# Fitting a nanobody to an acidic helical surface

A surface that mixes hydrocarbon with carboxylates poses a chemical problem: burying nonpolar groups is favorable, but stripping water from the charges beside them is costly. Such a site lies on the helices and adjoining loop of the co-chaperone DjlA N-terminal domain-containing protein from a Pseudomonadota bacterium.

Target sequence: MTTFKKTLSTEEKEIYLKALIYILSKEERKCADNDEYLRQQAEQAGFDPAAVKKIKPAKKADDLIKELKQVSSMRLKRYIIREMIMLAMANHELSDEEMAAIYTIGMNIGIKEDKINDFFLWAAEGLEWQLAGVKLVEEDL

Starting nanobody (VHH): QVQLVESGGGLVQPGRSLRLSCAASGYIFRFSRMAWYRQAPGKQRELVASISPRGSIDYADSVKGRFTISRDNGKNTVYLQMNSLKPEDTAVYYCNVIRYDYWGQGTQVTVSS

All structures and binding changes here are computed predictions, not measurements. Numbering runs sequentially along each chain, without an antibody scheme. Mutations are always in the binder, whose recognition loops are CDR1, CDR2 and CDR3, and each mutant is made from and compared with the best design so far.

## 1. F31Y/I98N

Binder Phe31, in CDR1, rests in a hydrophobic patch formed by target Met89, Leu94, Met99, Phe120 and Ala124. Ile98, in CDR3, has no lasting contact.

This mutant is predicted to bind about as tightly as the starting design, which is retained. Tyr31 covers the same patch, Asn98 finds no steady partner, and binder Arg30 gains a hydrogen bond to the backbone of target Ser95. The patch apparently accepts either ring.

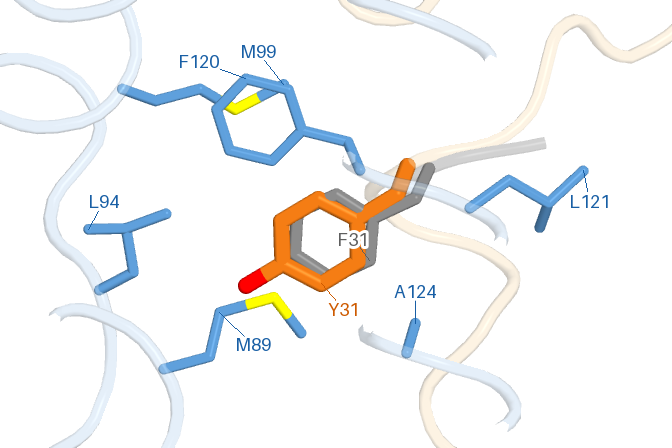
F31Y is shown with the old side chain gray, the new one orange, and target residues including Met89, Leu94 and Phe120 blue. Dashes in these pictures mark polar contacts in a single prediction; some don't hold up in repeat predictions, and the text doesn't count them.

## 2. G26W/R30I/S32L

In CDR1, Gly26 grazes target Glu128 and Ser32 grazes target Leu121. Binder Arg30 forms a salt bridge with target Asp96 and a hydrogen bond to the target's Leu94 backbone.

The mutations render the binder far less potent in predicted binding and are dropped. No reliable binding geometry emerges. Isoleucine cannot reproduce arginine's polar contacts, a plausible cause, although added bulk at the other positions may contribute.

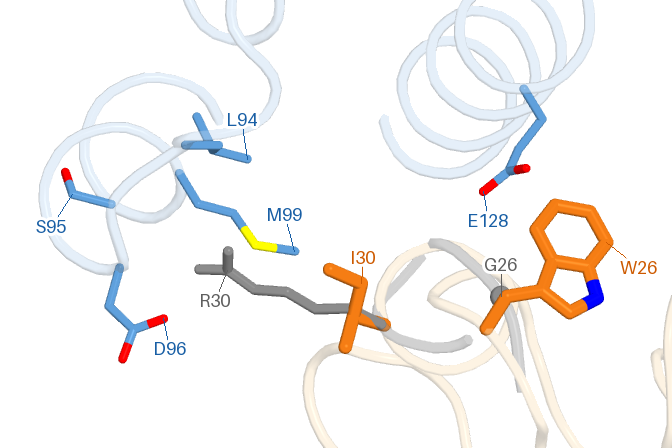
G26W and R30I are laid onto the earlier design's pose beside target Leu94, Asp96 and Glu128.

## 3. Y27L/R54K

Tyr27, in CDR1, lies against target Met89, Ala124, Leu127 and Glu128, with a backbone hydrogen bond to the last. Arg54, in CDR2, leans on target Tyr103.

The predicted complex is about as tight as before, so the starting design stays. The binder sits differently, however: Leu27 meets target Met99, Ala100 and Tyr103, while Lys54 pairs with target Glu125. The tie therefore says little about whether leucine can replace tyrosine in the original arrangement.

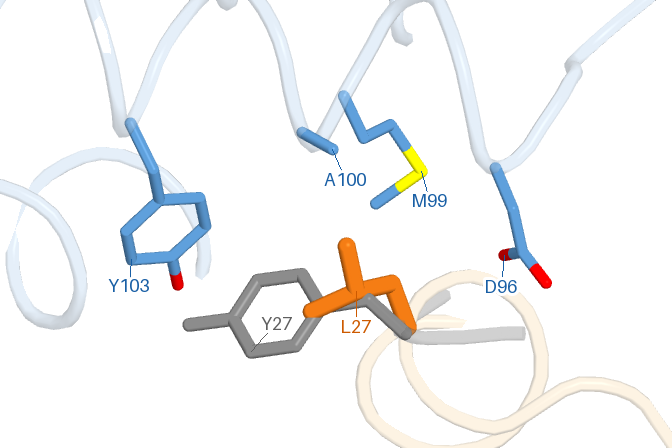
Y27L is shown near target Met99, Ala100 and Tyr103, with the old binder laid onto the new pose.

## 4. R30M/F31L

Binder Arg30 holds target Asp96 and the Leu94 backbone, while its neighbor Phe31 occupies the hydrophobic patch.

R30M/F31L greatly weakens predicted binding and is discarded. The binder cannot be placed with confidence. Losing the charge, the aromatic ring or both could be responsible.

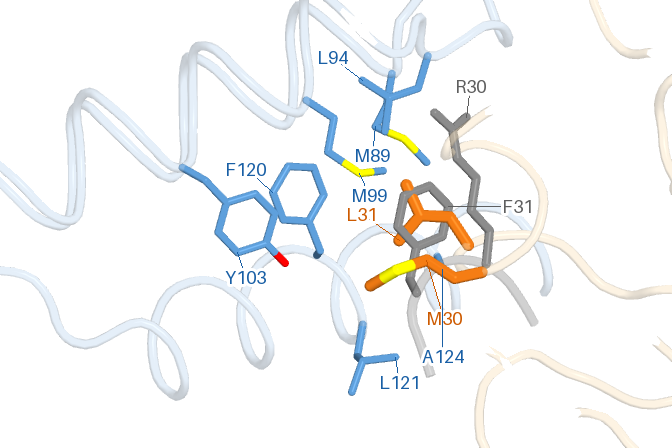
F31L and R30M appear with target Met89, Leu94, Met99 and Phe120.

## 5. F31Y/S56R

Binder Phe31 sits in the hydrophobic patch, whereas Ser56, in CDR2, has no regular partner.

This mutant is predicted to bind more tightly and becomes the best design so far. Tyr31 preserves the ring's contacts, and Arg56 forms a salt bridge with target Asp114. Since F31Y brings no gain alongside I98N in mutant 1, the new charge pair is an attractive explanation, but neither mutation is tested alone.

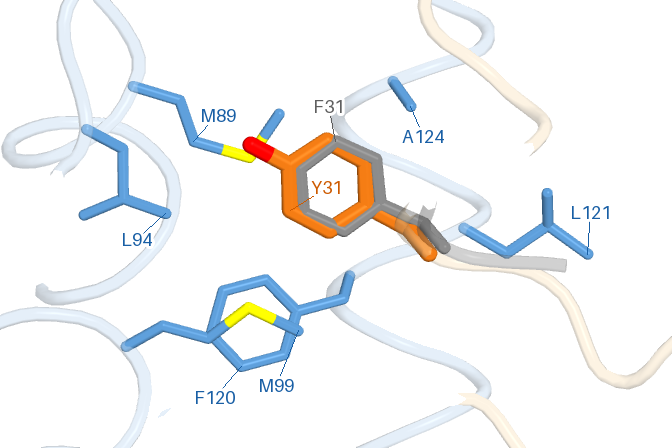
F31Y is shown among target Met89, Leu94, Met99, Phe120 and Ala124.

## 6. I28V/R54L/I98N

Ile28, in CDR1, touches target Leu121, Glu125 and Glu128. Binder Arg54 rests on target Tyr103, and binder Ile98 lacks a steady contact.

Together the mutations make the binder more potent in predicted binding, and all are carried forward. The binder shifts: Val28 touches target Leu121, Leu54 lies against target Asp96, Met99 and Ala100, and Asn98 meets target Leu121 and hydrogen-bonds to the target's Asn117 backbone.

Binder Arg30 adds a salt bridge to target Glu93, and Tyr31 a hydrogen bond to the target's Leu94 backbone. These gains seem to outweigh the lost contacts of binder Pro53, Arg56 and Tyr100 with target Asn117, Asp114 and Glu125, respectively.

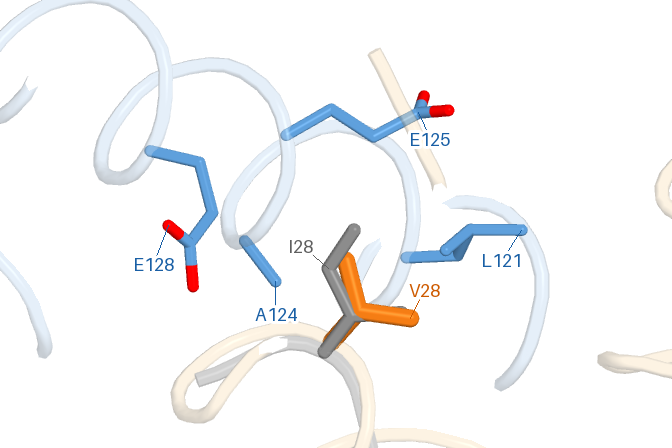
I28V appears beside target Leu121, Ala124, Glu125 and Glu128.

## 7. G26S/R30K

The backbone of binder Gly26 hydrogen-bonds to target Glu128. Binder Arg30 now links target Glu93, Asp96 and the Leu94 backbone.

The complex is expected to be far looser, and the mutations are dropped. No dependable arrangement is found. Lysine keeps the charge but lacks arginine's broad guanidinium group, which may be needed to engage several acceptors at once. An effect of serine cannot be excluded.

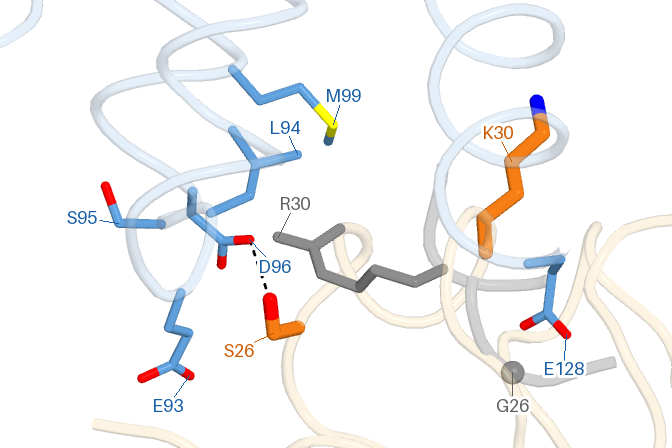
R30K and G26S are shown with target Glu93, Leu94, Asp96 and Glu128.

## 8. Y27I/R56T

Binder Tyr27 covers target Ala124, Leu127 and Glu128, while Arg56 now pairs with target Glu113.

Y27I/R56T sharply weakens modelled binding and is not kept. Ile27 has no lasting contact, and Thr56 only brushes target Glu113. Binder Arg30, Tyr31 and Leu54 also lose contacts. New bonds from binder Arg33 to target Glu113 and Asp114, and from binder Ser52 to the same glutamate, apparently cannot compensate.

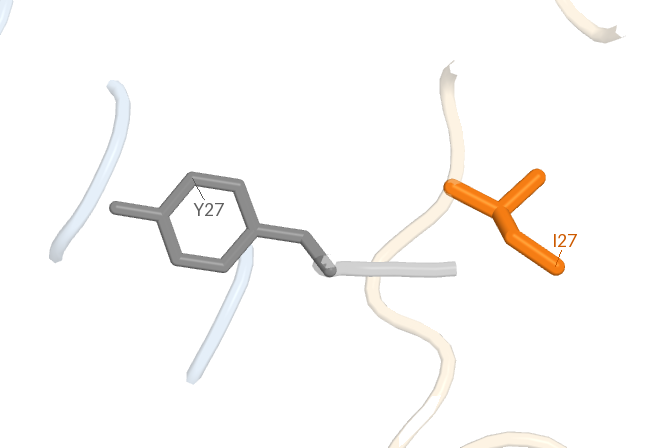
Y27I is shown with the old binder laid onto the new pose and no target residue near enough to draw.

## 9. G26R/Y102P

Binder Gly26 reaches target Glu128 through its backbone. Tyr102, in CDR3, touches target Leu121 and Glu125, hydrogen-bonding to the latter.

This mutant is predicted to bind more tightly and becomes the best design so far. Arg26 keeps the backbone bond and adds a salt bridge to target Glu93. Pro102 makes no steady contact, and binder Arg99 loses its bridge to target Asp114. Another cation at the target's acidic loop may repay these losses, though proline could also help by reshaping CDR3.

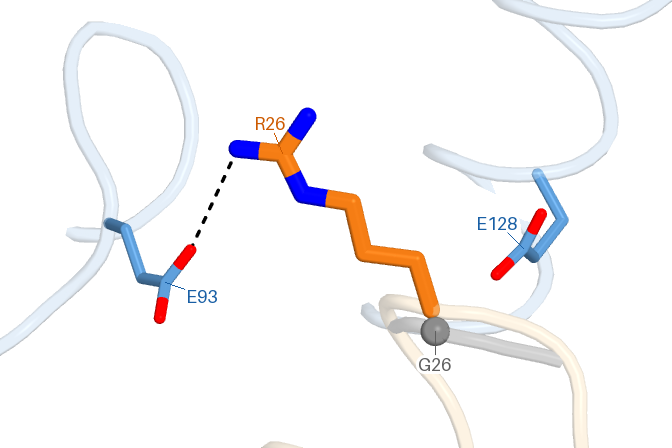
G26R appears with target Glu93 and Glu128.

## 10. Y27T/Y31F

Binder Tyr27 lies along target Ala124, Leu127 and Glu128. Binder Tyr31 fills the hydrophobic patch and bonds to the target's Leu94 backbone.

The pair leaves the binder far less potent in computed binding and is rejected. Its position on the target becomes uncertain. Removing one tyrosine's ring and the other's hydroxyl probably deprives CDR1 of both packing and hydrogen bonding.

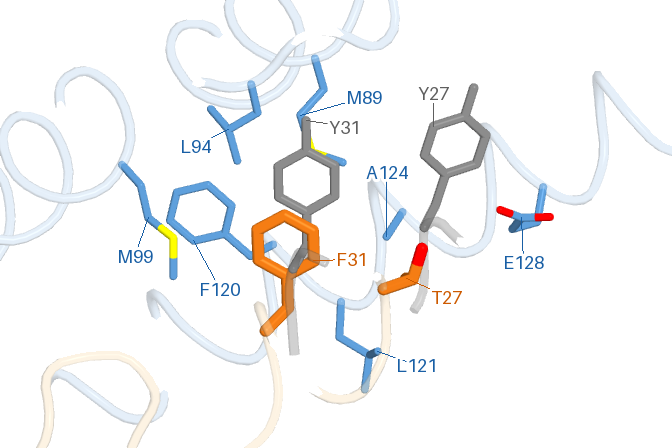
Y31F and Y27T are shown with target Met89, Leu94, Ala124 and Glu128.

## 11. Y31F/R99N

Binder Tyr31 combines nonpolar packing with its bond to target Leu94. Arg99, in CDR3, has no persistent partner.

The complex is predicted to be looser, so neither mutation is kept. Phe31 loses the hydrogen bond and contact with target Met99 and Phe120, while binder Arg26 and Arg30 release target Glu93. Because binder Asn99 also lacks a partner, the missing hydroxyl is the likelier cause, although the reduced positive charge may matter.

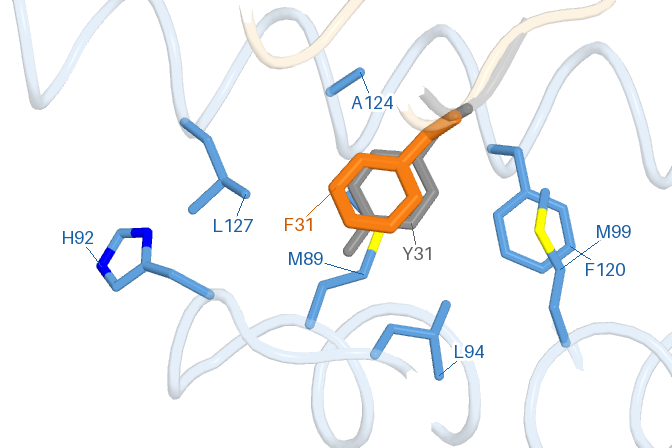
Y31F appears among target Met89, His92, Leu94, Met99 and Phe120.

## 12. S32A/R33N

In CDR1, Ser32 and Arg33 only skim target Leu121 and Asn117, respectively.

S32A/R33N has essentially no effect on predicted binding, and the best design so far stands. The replacements make the same glancing contacts, suggesting that these positions contribute little.

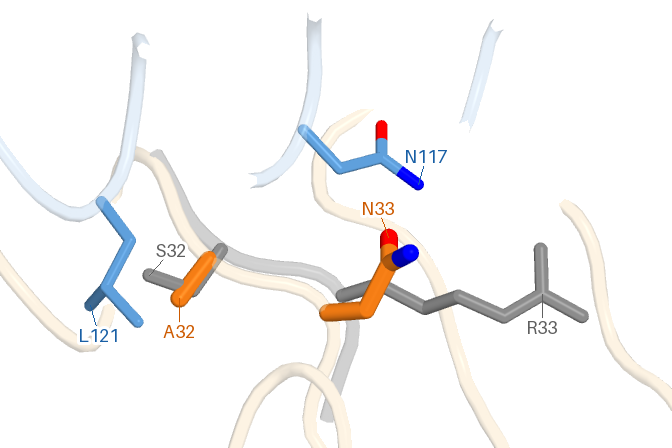
R33N and S32A are shown beside target Asn117 and Leu121.

## 13. R26G/Y31F

Both mutations restore starting residues. Binder Arg26 pairs with target Glu93, and Tyr31 bonds to the backbone of target Leu94 from within the hydrophobic patch.

The mutant is predicted to bind far less tightly and is set aside. No convincing placement results. Gly26 and Phe31 are tolerated in the starting design, so the remodelled interface seems to depend more heavily on holding the target's loop.

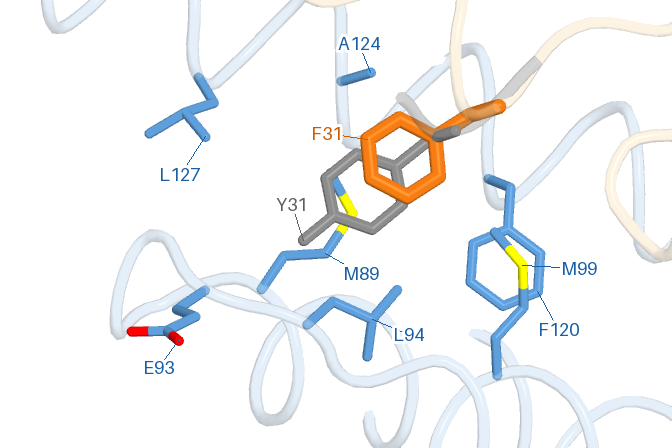
Y31F appears with target Met89, Glu93, Leu94 and Phe120.

## 14. R26F/R30K/L54F

Binder Arg26 and Arg30 share target Glu93, and Arg30 also holds target Asp96 and Leu94. Binder Leu54 contacts target Asp96, Met99, Ala100 and Tyr103.

These mutations render the binder much less potent in modelled binding and are dropped. Phe26 retains only the backbone bond to target Glu128, Lys30 bonds instead to the target's His92 backbone, and Phe54 misses target Ala100. Binder Tyr31 loses its hydrogen bond, and Asn98 its packing against target Leu121. The vanished salt bridges probably explain much of the decline.

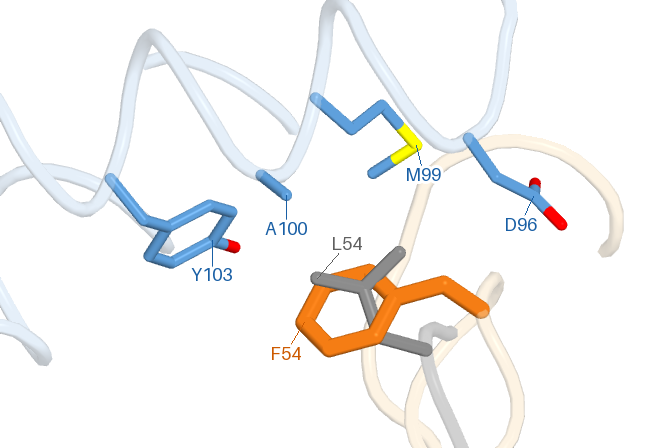
L54F is shown against target Asp96, Met99, Ala100 and Tyr103.

## 15. Y31F/R56A/N98E

In the binder, Tyr31 bonds to target Leu94, Arg56 pairs with target Glu113, and Asn98 hydrogen-bonds to target Asp118 while touching target Leu121.

The resulting complex is expected to be far looser and is not pursued. Phe31 stays in the patch without its hydrogen bond, while Ala56 and Glu98 lack steady contacts. The binder shifts, gaining some CDR1 contacts but losing those of framework Val2 and Ser25. Removing a cation and adding an anion plausibly works against so acidic a surface.

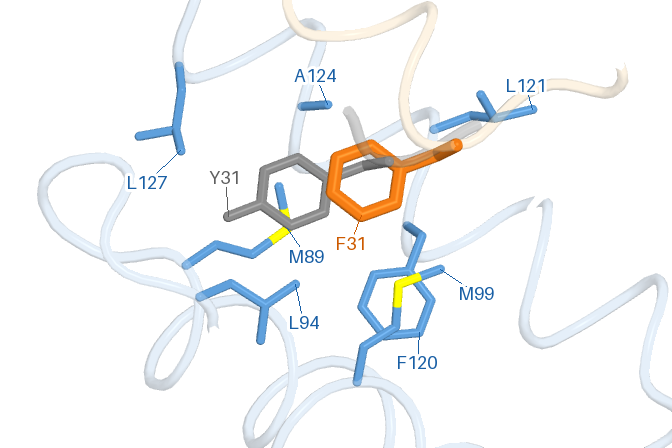
Y31F appears among target Met89, Leu94, Met99, Phe120 and Leu121.

## 16. Y31Q/P53R/N98M

Binder Tyr31 occupies the hydrophobic patch, Pro53 in CDR2 touches target Met99, and Asn98 engages target Asp118 and Leu121.

The combination greatly weakens predicted binding and is discarded. With no trustworthy geometry, contacts cannot identify the cause. Glutamine is probably a poor substitute for a ring, and the other changes may disturb packing and hydrogen bonding.

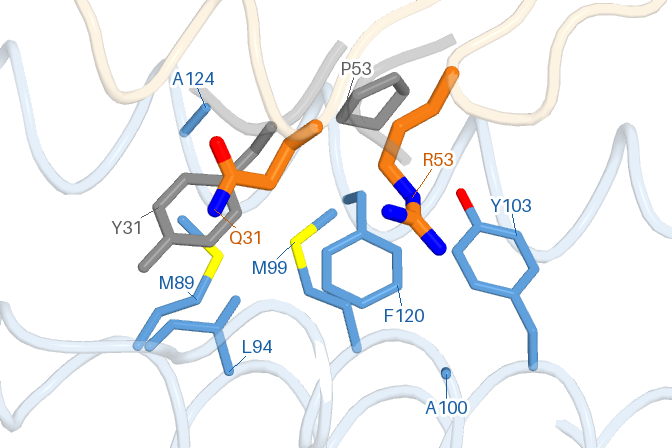
Y31Q and P53R are shown with target Met89, Leu94, Met99 and Tyr103.

## 17. R26D/L54I

Binder Arg26 pairs with target Glu93, and Leu54 fits against target Asp96, Met99, Ala100 and Tyr103.

This mutant is predicted to bind far less tightly and is not kept. Its binding mode is unresolved. Aspartate would likely repel target Glu93, while isoleucine, branched nearer the backbone, may fit less well than leucine.

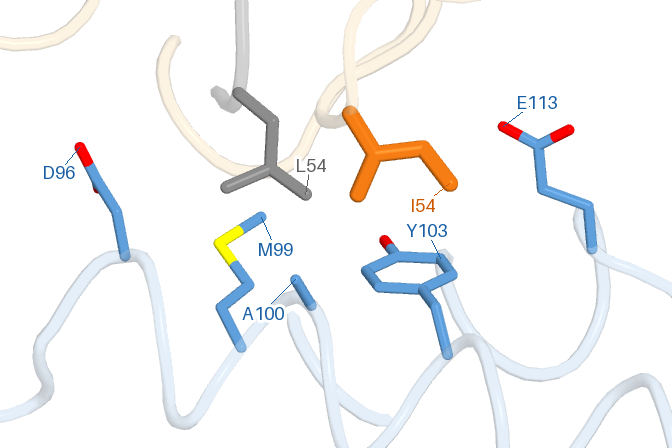
L54I appears with target Asp96, Met99, Ala100 and Tyr103.

## What this target asks of a binder

The overall best is mutant 9, which carries G26R/I28V/F31Y/R54L/S56R/I98N/Y102P. Its interface is modelled with confidence, and its predicted binding is far better than that of the starting design.

Final sequence: QVQLVESGGGLVQPGRSLRLSCAASRYVFRYSRMAWYRQAPGKQRELVASISPLGRIDYADSVKGRFTISRDNGKNTVYLQMNSLKPEDTAVYYCNVNRYDPWGQGTQVTVSS

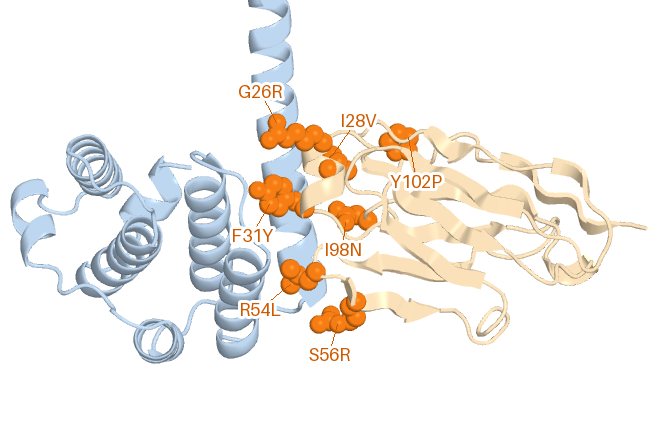
The whole final complex shows the target pale blue, the binder pale orange, and side chains that differ from the start as orange spheres.

The predictions favor an interface carried by CDR1, with aromatic rings on nonpolar surface and arginines at the neighboring carboxylates. Binder Tyr31 fills the patch around target Met89 and Phe120 while bonding to the target's Leu94 backbone, and binder Tyr27 covers target Ala124 and Leu127. Binder Arg30 spans target Glu93 and Asp96, with binder Arg26 sharing the glutamate.

Around this core, the favored design places Leu54 against target Met99 and Tyr103, Val28 on target Leu121, Arg56 beside target Glu113, and a neutral hydrogen-bond donor, Asn98, at target Asp118. Binder positions 32 and 33 appear tolerant.

The predictions disfavor combinations that replace binder Arg30, even with lysine, strip the rings from positions 27 or 31 in this binding mode, remove the Tyr31 hydroxyl once it is engaged, or put acids at positions 26 or 98. Because every mutant combines changes, each preference for a single residue remains an inference.